# Tuning a minibinder against an ECF-type sigma factor

A tryptophan on one of the target's helices, close to a pair of phenylalanines, is the landmark of this site, a mostly helical surface that mixes oily and charged side chains. The target is an RNA polymerase ECF-type sigma factor from Bacteroidota, and the binder is a 68-residue miniprotein.

Target sequence: MTKQDFKLNVFSLSERLFPMVARLLGNNANAEDAIQEIMIKLWNKRSQLEQHPNINGLVILTARNYCLDILRKKTRVLEDSTNELRVLKNTKQNSDLEWKELNNIILKILKNIPEQQKEVFLMRDVDGYEFSEIAAAMEIKIEHVRVLLSRARKQIGIALEKNYDYERGTY

Starting binder: MSPKKLIRAIRKANGNGTITEPRAASLLGKILRKKDAPRDRSSSYSSEDSPERFEERLEKFLDEEFDR

Co-folded model of the target and the binder:
Amino acid sequence: MTKQDFKLNVFSLSERLFPMVARLLGNNANAEDAIQEIMIKLWNKRSQLEQHPNINGLVILTARNYCLDILRKKTRVLEDSTNELRVLKNTKQNSDLEWKELNNIILKILKNIPEQQKEVFLMRDVDGYEFSEIAAAMEIKIEHVRVLLSRARKQIGIALEKNYDYERGTY
Amino acid sequence: MSPKKLIRAIRKANGNGTITEPRAASLLGKILRKKDAPRDRSSSYSSEDSPERFEERLEKFLDEEFDR
Repeated sequence: MTKQDFKLNVFSLSERLFPMVARLLGNNANAEDAIQEIMIKLWNKRSQLEQHPNINGLVILTARNYCLDILRKKTRVLEDSTNELRVLKNTKQNSDLEWKELNNIILKILKNIPEQQKEVFLMRDVDGYEFSEIAAAMEIKIEHVRVLLSRARKQIGIALEKNYDYERGTY
Repeated sequence: MSPKKLIRAIRKANGNGTITEPRAASLLGKILRKKDAPRDRSSSYSSEDSPERFEERLEKFLDEEFDR
């Protein structure tokens, strides 16, 4: 795989990786550093990538595994789960308070959703990955992705109604 | 429109049966994705001293590494 082939087929995915990596690591600067390291890793194994029938899936799998390794080495699972849905802005914004309130609602909605179902929902409906990409990244069959997504969407919709705050001025 | 208003509308439509639970979840995902859009490759970084997107800066860095 030439330098140009790598840029076109692998490096071009860095934009798509950023939301997932930032969410997993909880910090934009850490996500930029991680994507840089991920791209170096992928460049070093570019011969294997060139032979692979699903380059996108392998890239996303590599990026996800890199992030999970960082989290595993550093600490146990984060205590408040805020990092799962964290969105960082690079400048001060008046929407920080609104985003914090949204994040709290979203965390309550996701609190009781099984981890695999939650992850498939985030990758599909928030990150926009295709089913084949999710299947590769999570190392499960596409059928299983569809089942998990269907279950997740049902439970999240139910939880959205249950975690609806009634006392805040609705009465 | 604010994200709080959008989520409130989704909750109301879900609760009164106008949309299904899976549809409500999908719409929630779209709101969350839209929140991430300002972090997209061009807008977040172009307002600073860097007209180049994060991906373009990363490409330059990797070009230097790849020439080795």

All structures and effects here come from prediction, not measurement, and real binding may differ. Each candidate is made from the best design so far, called the parent, and compared with it. Substitutions are always in the binder, and target residues are identified as such.

## 1. D36→S

Here's what D36→S does to this binder: it leaves predicted affinity about the same. D36, in helix 2, lies near the like charge of target D127. Serine removes that pairing but only grazes target P19 and V126, so the repulsion seems to cost little. The parent stays.

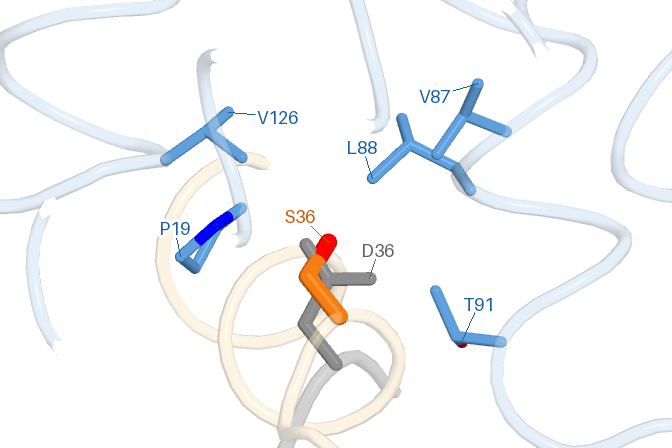
D36→S near target P19 and V126, with the old side chain gray, the new one orange and target residues blue. Each close-up shows one of several predicted models, with close polar atoms joined by dashes; the discussion ignores those that don't recur across predictions.

## 2. N14→V

Note on N14→V: predicted binding goes up. The helix 1 asparagine hydrogen-bonds to the backbone of target G157. Valine instead rests against target E161, and binder L28 gains contact with target L160. A snug nonpolar fit is probably worth more here than the hydrogen bond. V14 is carried forward.

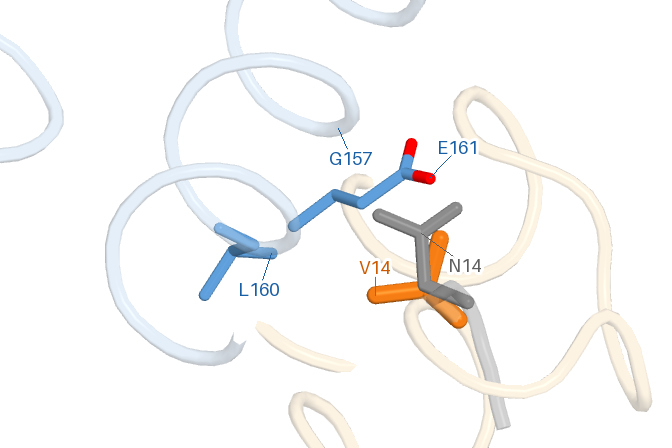
N14→V beside target G157, L160 and E161.

## 3. A25→M

The binder with A25→M is predicted to be a far weaker hit than the parent. A25, in helix 2, sits against target R153 and I156, whereas the methionine version cannot be placed reliably. The likely reason is that there is room for little more than a methyl group. Alanine stays.

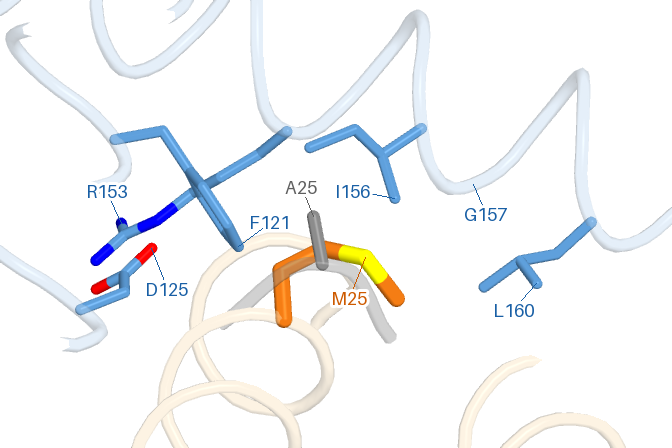
A25→M among target F121, R153, I156 and L160.

## 4. F66→I

As a result of F66→I, predicted affinity is neither gained nor lost. Both side chains lean from the end of helix 4 onto target K3 and W43, so an aromatic ring appears unnecessary. The parent keeps F66.

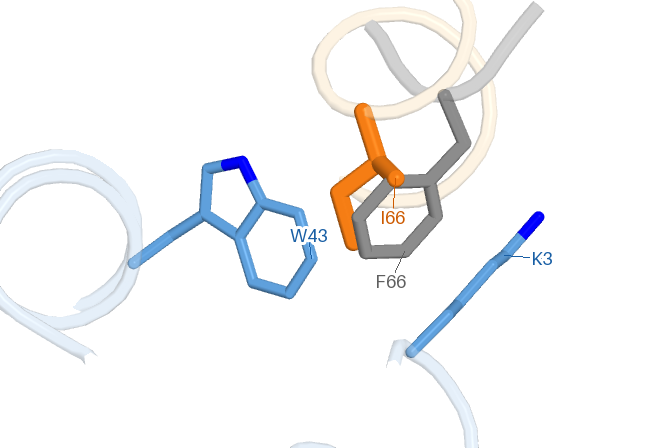
F66→I with target K3 and W43, the old binder laid onto the new pose.

## 5. R33→E

Here's what R33→E does: it lowers predicted affinity. R33, in helix 2, lies against target V126, and with glutamate the model finds no dependable binding position. Target D125 and D127 flank that valine, so a negative charge is plausibly repelled. R33 is retained.

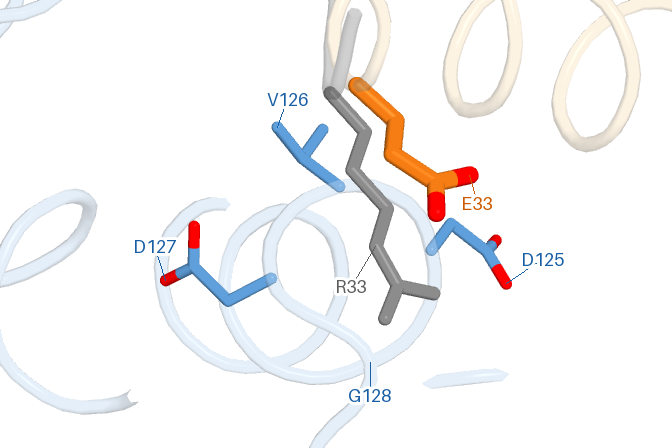
R33→E near target D125, V126, D127 and G128.

## 6. V14→K / E21→Y / F66→V

Note on V14→K / E21→Y / F66→V: predicted binding drops sharply, and the complex becomes uncertain. In the parent, V14 touches target E161, F66 touches target K3 and W43, and E21 in helix 2 lies over target K154, G157 and I158. Lysine and tyrosine may crowd neighboring spots, but the blame cannot be divided. None is kept.

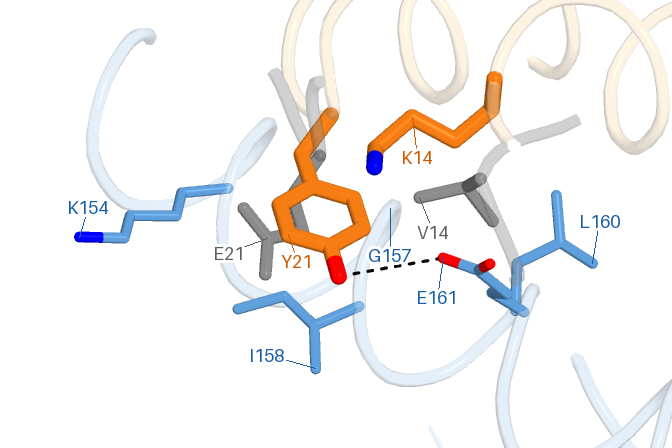
E21→Y and V14→K near target K154, G157, I158 and E161.

## 7. K12→D / A25→K / F54→W

The binder with K12→D / A25→K / F54→W is a far weaker predicted hit, with no trustworthy docked arrangement. K12 in helix 1 has no lasting target contact, while F54 in helix 4 meets target E32 and I35. Given the methionine result, a long lysine at 25 is the natural suspect, though it is not tested alone. The parent stands.

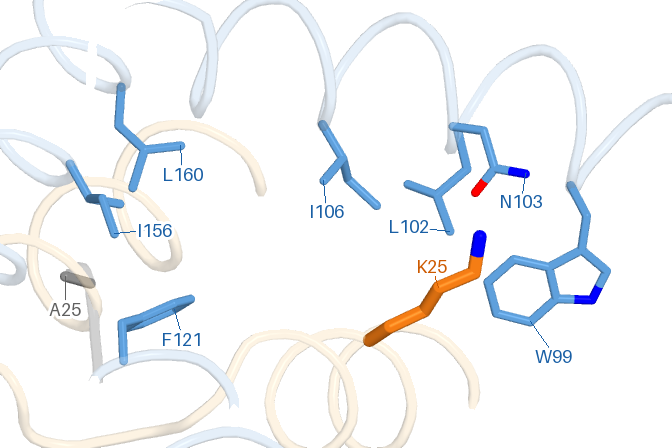
A25→K laid onto the earlier design's pose, with target residues including F121, I156 and L160.

## 8. E21→H

As a result of E21→H, predicted affinity is gained. Glutamate forms a salt bridge with target K154 but sits near the like charge of target E161. Histidine still covers target K154, G157 and I158, and hydrogen-bonds to E161. Turning that repulsion into a bond apparently outweighs the lost bridge. H21 joins the parent.

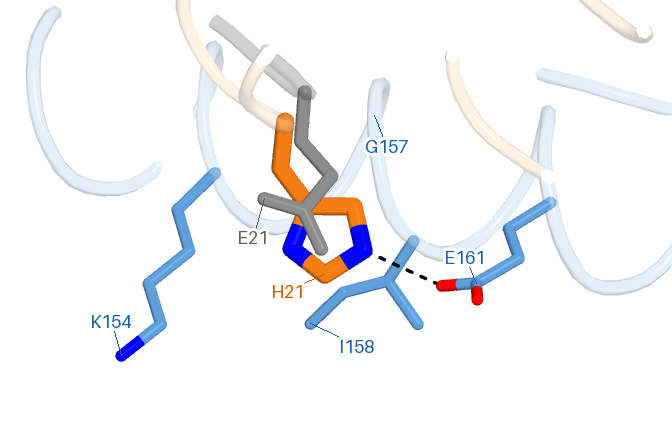
E21→H with target K154, G157, I158 and E161.

## 9. K12→R / R39→Q / D40→R

Here's what K12→R / R39→Q / D40→R does: it keeps predicted affinity roughly unchanged. K12 only brushes target Y164, and arginine finds no lasting partner. Loop positions 39 and 40 stay clear of the target before and after, which probably explains their tolerance. The parent is unchanged.

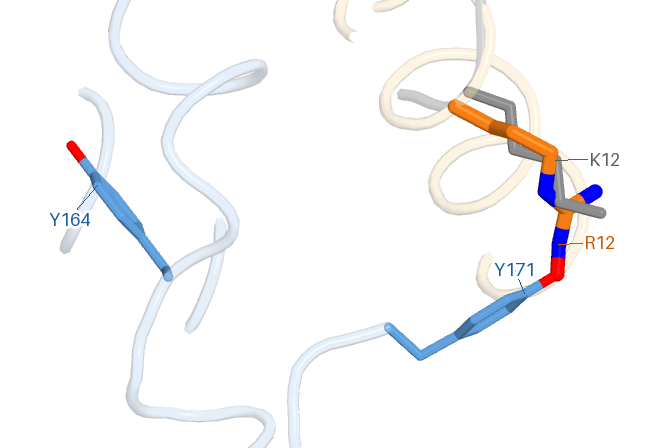
K12→R near target Y164 and Y171.

## 10. K12→S / H21→W / R41→G

Note on K12→S / H21→W / R41→G: predicted binding falls steeply, leaving no credible pose. K12 and the helix 3 residue R41 contribute little contact, whereas H21 holds its hydrogen bond to target E161. Tryptophan may be too bulky there, although glycine could also loosen helix 3. All are discarded.

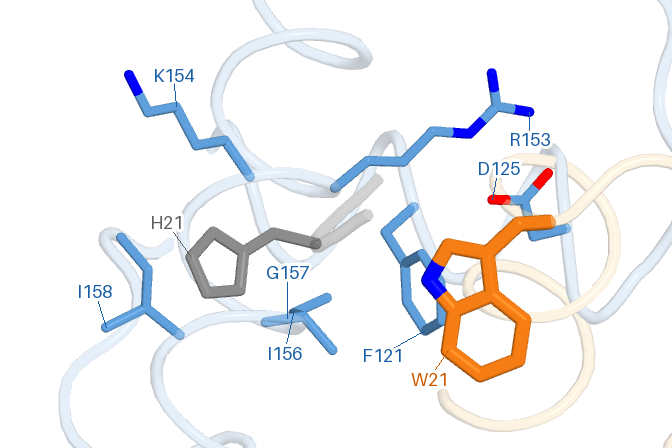
H21→W laid onto the earlier design's pose, near target R153, K154, G157 and I158.

## 11. G15→L / F54→W / D63→E

The binder with G15→L / F54→W / D63→E is predicted to be comparable to the parent. L15, in helix 1, firms up a faint contact with target E161. W54 keeps target S14 and I35 but trades F11, Q36 and M39 for F18 and E32. In helix 4, E63 moves the salt bridge from target K3 to K7, while binder R11 loses its bridge to target E167. Gains and losses may cancel, and the parent stays.

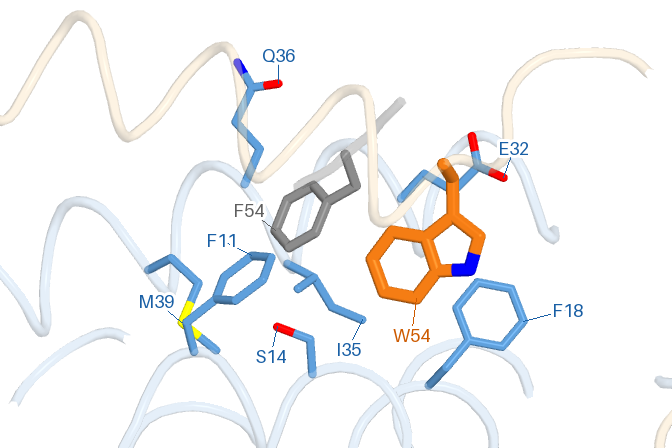
F54→W among target F11, S14, F18, E32, I35, Q36 and M39.

## 12. R41→A

As a result of R41→A, predicted affinity hardly moves. Neither side chain holds onto the target in this comparison, and the small rearrangements along helix 4 seem to balance out. R41 remains.

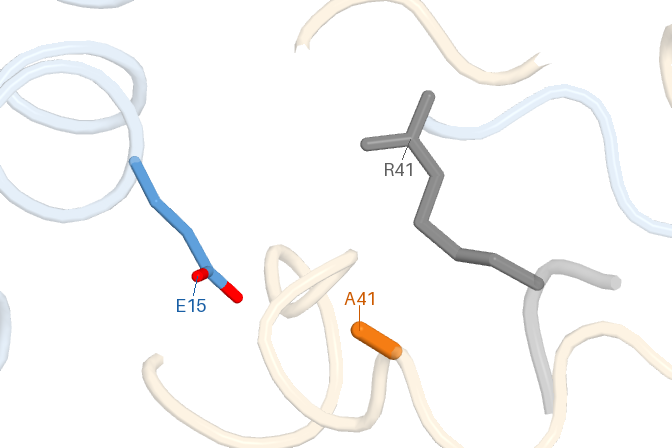
R41→A near target E15, the old binder laid onto the new pose.

## 13. H21→R / P22→D / E65→V

Here's what H21→R / P22→D / E65→V does: it lowers predicted affinity. R21 forms a salt bridge with target E161 but leaves target K154. D22, in helix 2, presses on target R153, which proline only skims. V65, in helix 4, gives up glutamate's contact with target W43. The new bridge evidently does not rescue the set, which is dropped.

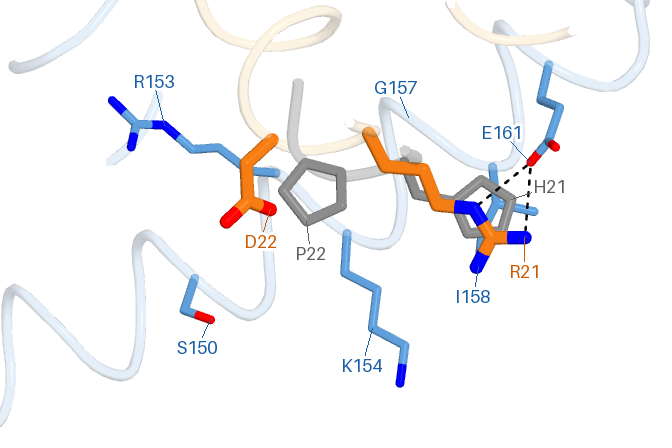
H21→R and P22→D near target R153, K154, G157 and E161.

## 14. F66→I

Note on F66→I, now in the parent carrying H21: predicted binding stays put. Isoleucine again keeps target K3 and W43, although the binder settles differently and its L62 loses contact with W43. The ring again looks dispensable, but F66 stays.

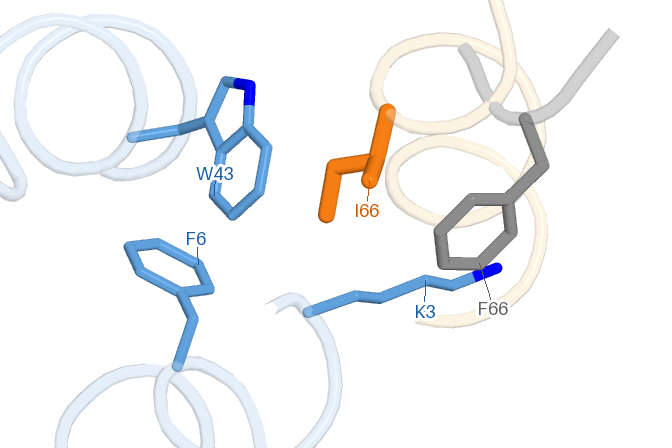
F66→I with target K3, F6 and W43, the old binder laid onto the new pose.

## 15. P22→M

The binder with P22→M is a weaker predicted hit. Methionine reaches target S150 and R153, where proline makes only glancing contact with R153 and K154. However, the binder moves, and helix 4 loses contacts with target F11, Q36 and M39. A local gain seems to disturb the wider fit, so proline is kept.

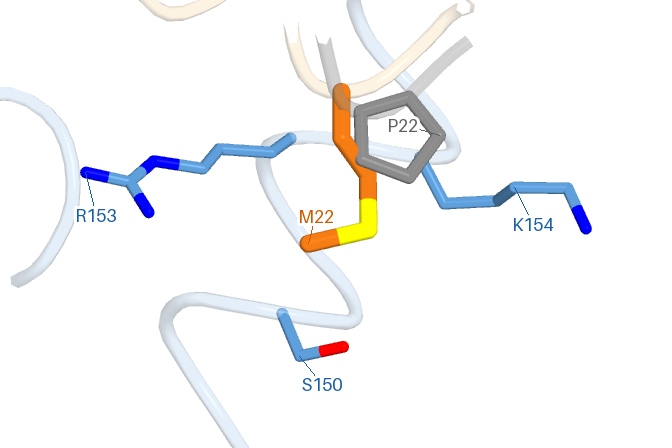
P22→M beside target S150, R153 and K154.

## 16. A24→L / E55→D / E59→W

As a result of A24→L / E55→D / E59→W, some predicted affinity is lost. L24, in helix 2, meets target L160 more fully than alanine. In helix 4, the shorter D55 nearly lets go of target F11, and W59 swaps a salt bridge with target K7 for contact with F6, K7 and F11. The binder is displaced, and its R11 loses target E167. The added bulk may not repay the lost bridges. None is adopted.

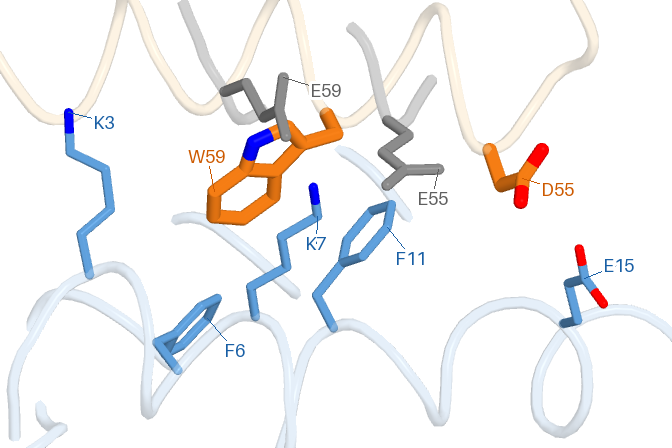
E59→W and E55→D near target F6, K7, F11 and E15.

## 17. I10→V / K35→W / F54→V

Here's what I10→V / K35→W / F54→V does: it raises predicted affinity. Position 10, in helix 1, only grazes target L160 either way. In helix 2, K35 touches target W99, while tryptophan reaches the leucines L88 and L102 on the target. V54 gives up phenylalanine's broad contacts. The new hydrophobic contact is a plausible source of the gain, but is not isolated. All three carry forward.

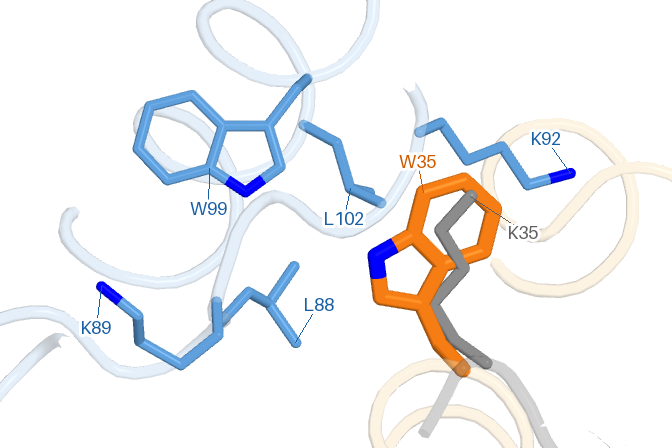
K35→W among target L88, W99 and L102.

## 18. R8→F / V14→N / P22→Q

Note on R8→F / V14→N / P22→Q: predicted binding goes far down. F8, in helix 1, makes a new contact with target E167, and Q22 hydrogen-bonds to target S150. N14 regains the backbone of target G157 but surrenders valine's hold on target L160 and E161. The binder slips, and its L28 also leaves L160. This echoes the earlier single substitutions at 14 and 22, and the parent stands.

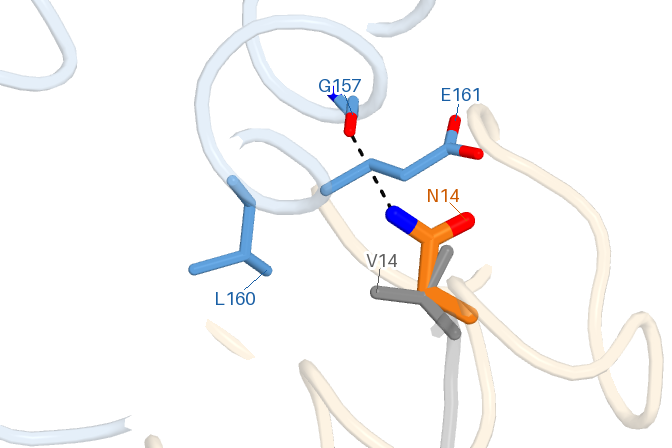
V14→N beside target G157, L160 and E161.

## 19. K4→L / R11→M / W35→I

The binder with K4→L / R11→M / W35→I is a stronger predicted hit. In helix 1, L4 trades a salt bridge with target E101 for contact with E98, E101 and L102. M11 loses a hydrogen bond to the backbone of target L160 but spreads across L160, N163 and Y164. I35 leaves the target leucines for W99, and binder R8 gains a bridge to target E167. Broader nonpolar coverage may explain the shared gain. All three are kept.

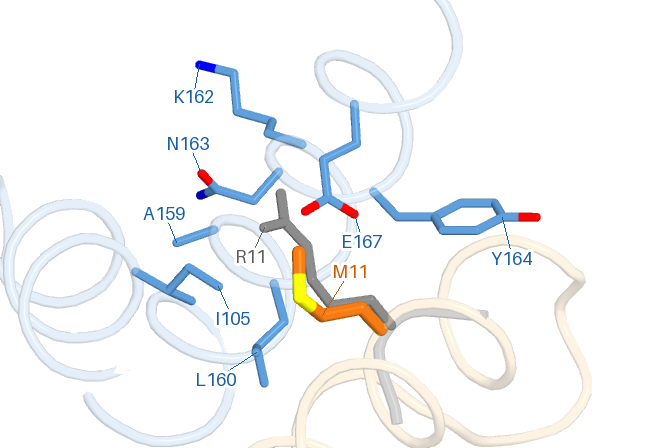
R11→M among target L160, N163, Y164 and E167.

## What this target wants

The best design carries K4→L / I10→V / R11→M / N14→V / E21→H / K35→I / F54→V. It is predicted to bind far better than the start, with a confidently modelled interface.

Final binder: MSPLKLIRAVMKAVGNGTITHPRAASLLGKILRKIDAPRDRSSSYSSEDSPERVEERLEKFLDEEFDR

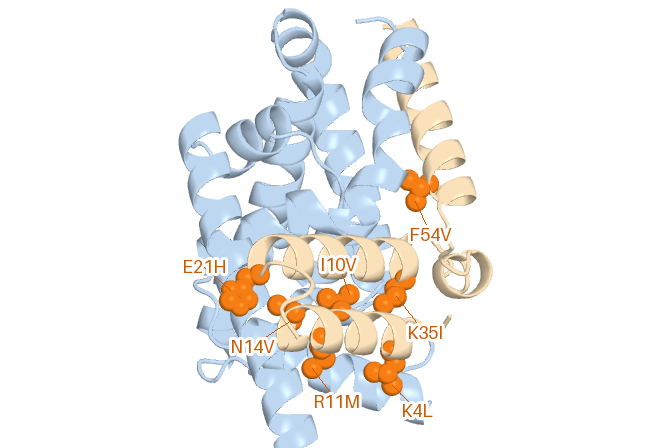
The final complex, with the target pale blue, the binder pale orange and side chains that differ from the start as orange spheres.

The predictions favor medium-sized nonpolar side chains along helices 1 and 2. Binder L4, I7, L32 and I35 together cover target W99, L102, I106 and V126, while M11, V14 and L28 gather around target L160. Valine at 14 and histidine at 21, which hydrogen-bonds to target E161, have the clearest support because each helps on its own.

Helix 4 sets V54, L58, F61 and L62 against the patch formed by target F11, I40 and W43, and no ring seems necessary at 54 or 66. Complementary charges complete the modelled interface: binder R8 pairs with target E101 and E167, E59 and D63 pair with target K7 and K3, and R33 hydrogen-bonds to the target backbone from R124 to V126.

The predictions favor keeping alanine at 25 and proline at 22, and avoiding an acid at 33. Large aromatics at 21 are suspect, though seen only in combinations. Added contacts or hydrogen bonds are a poor bargain when they push the rest of the binder out of place.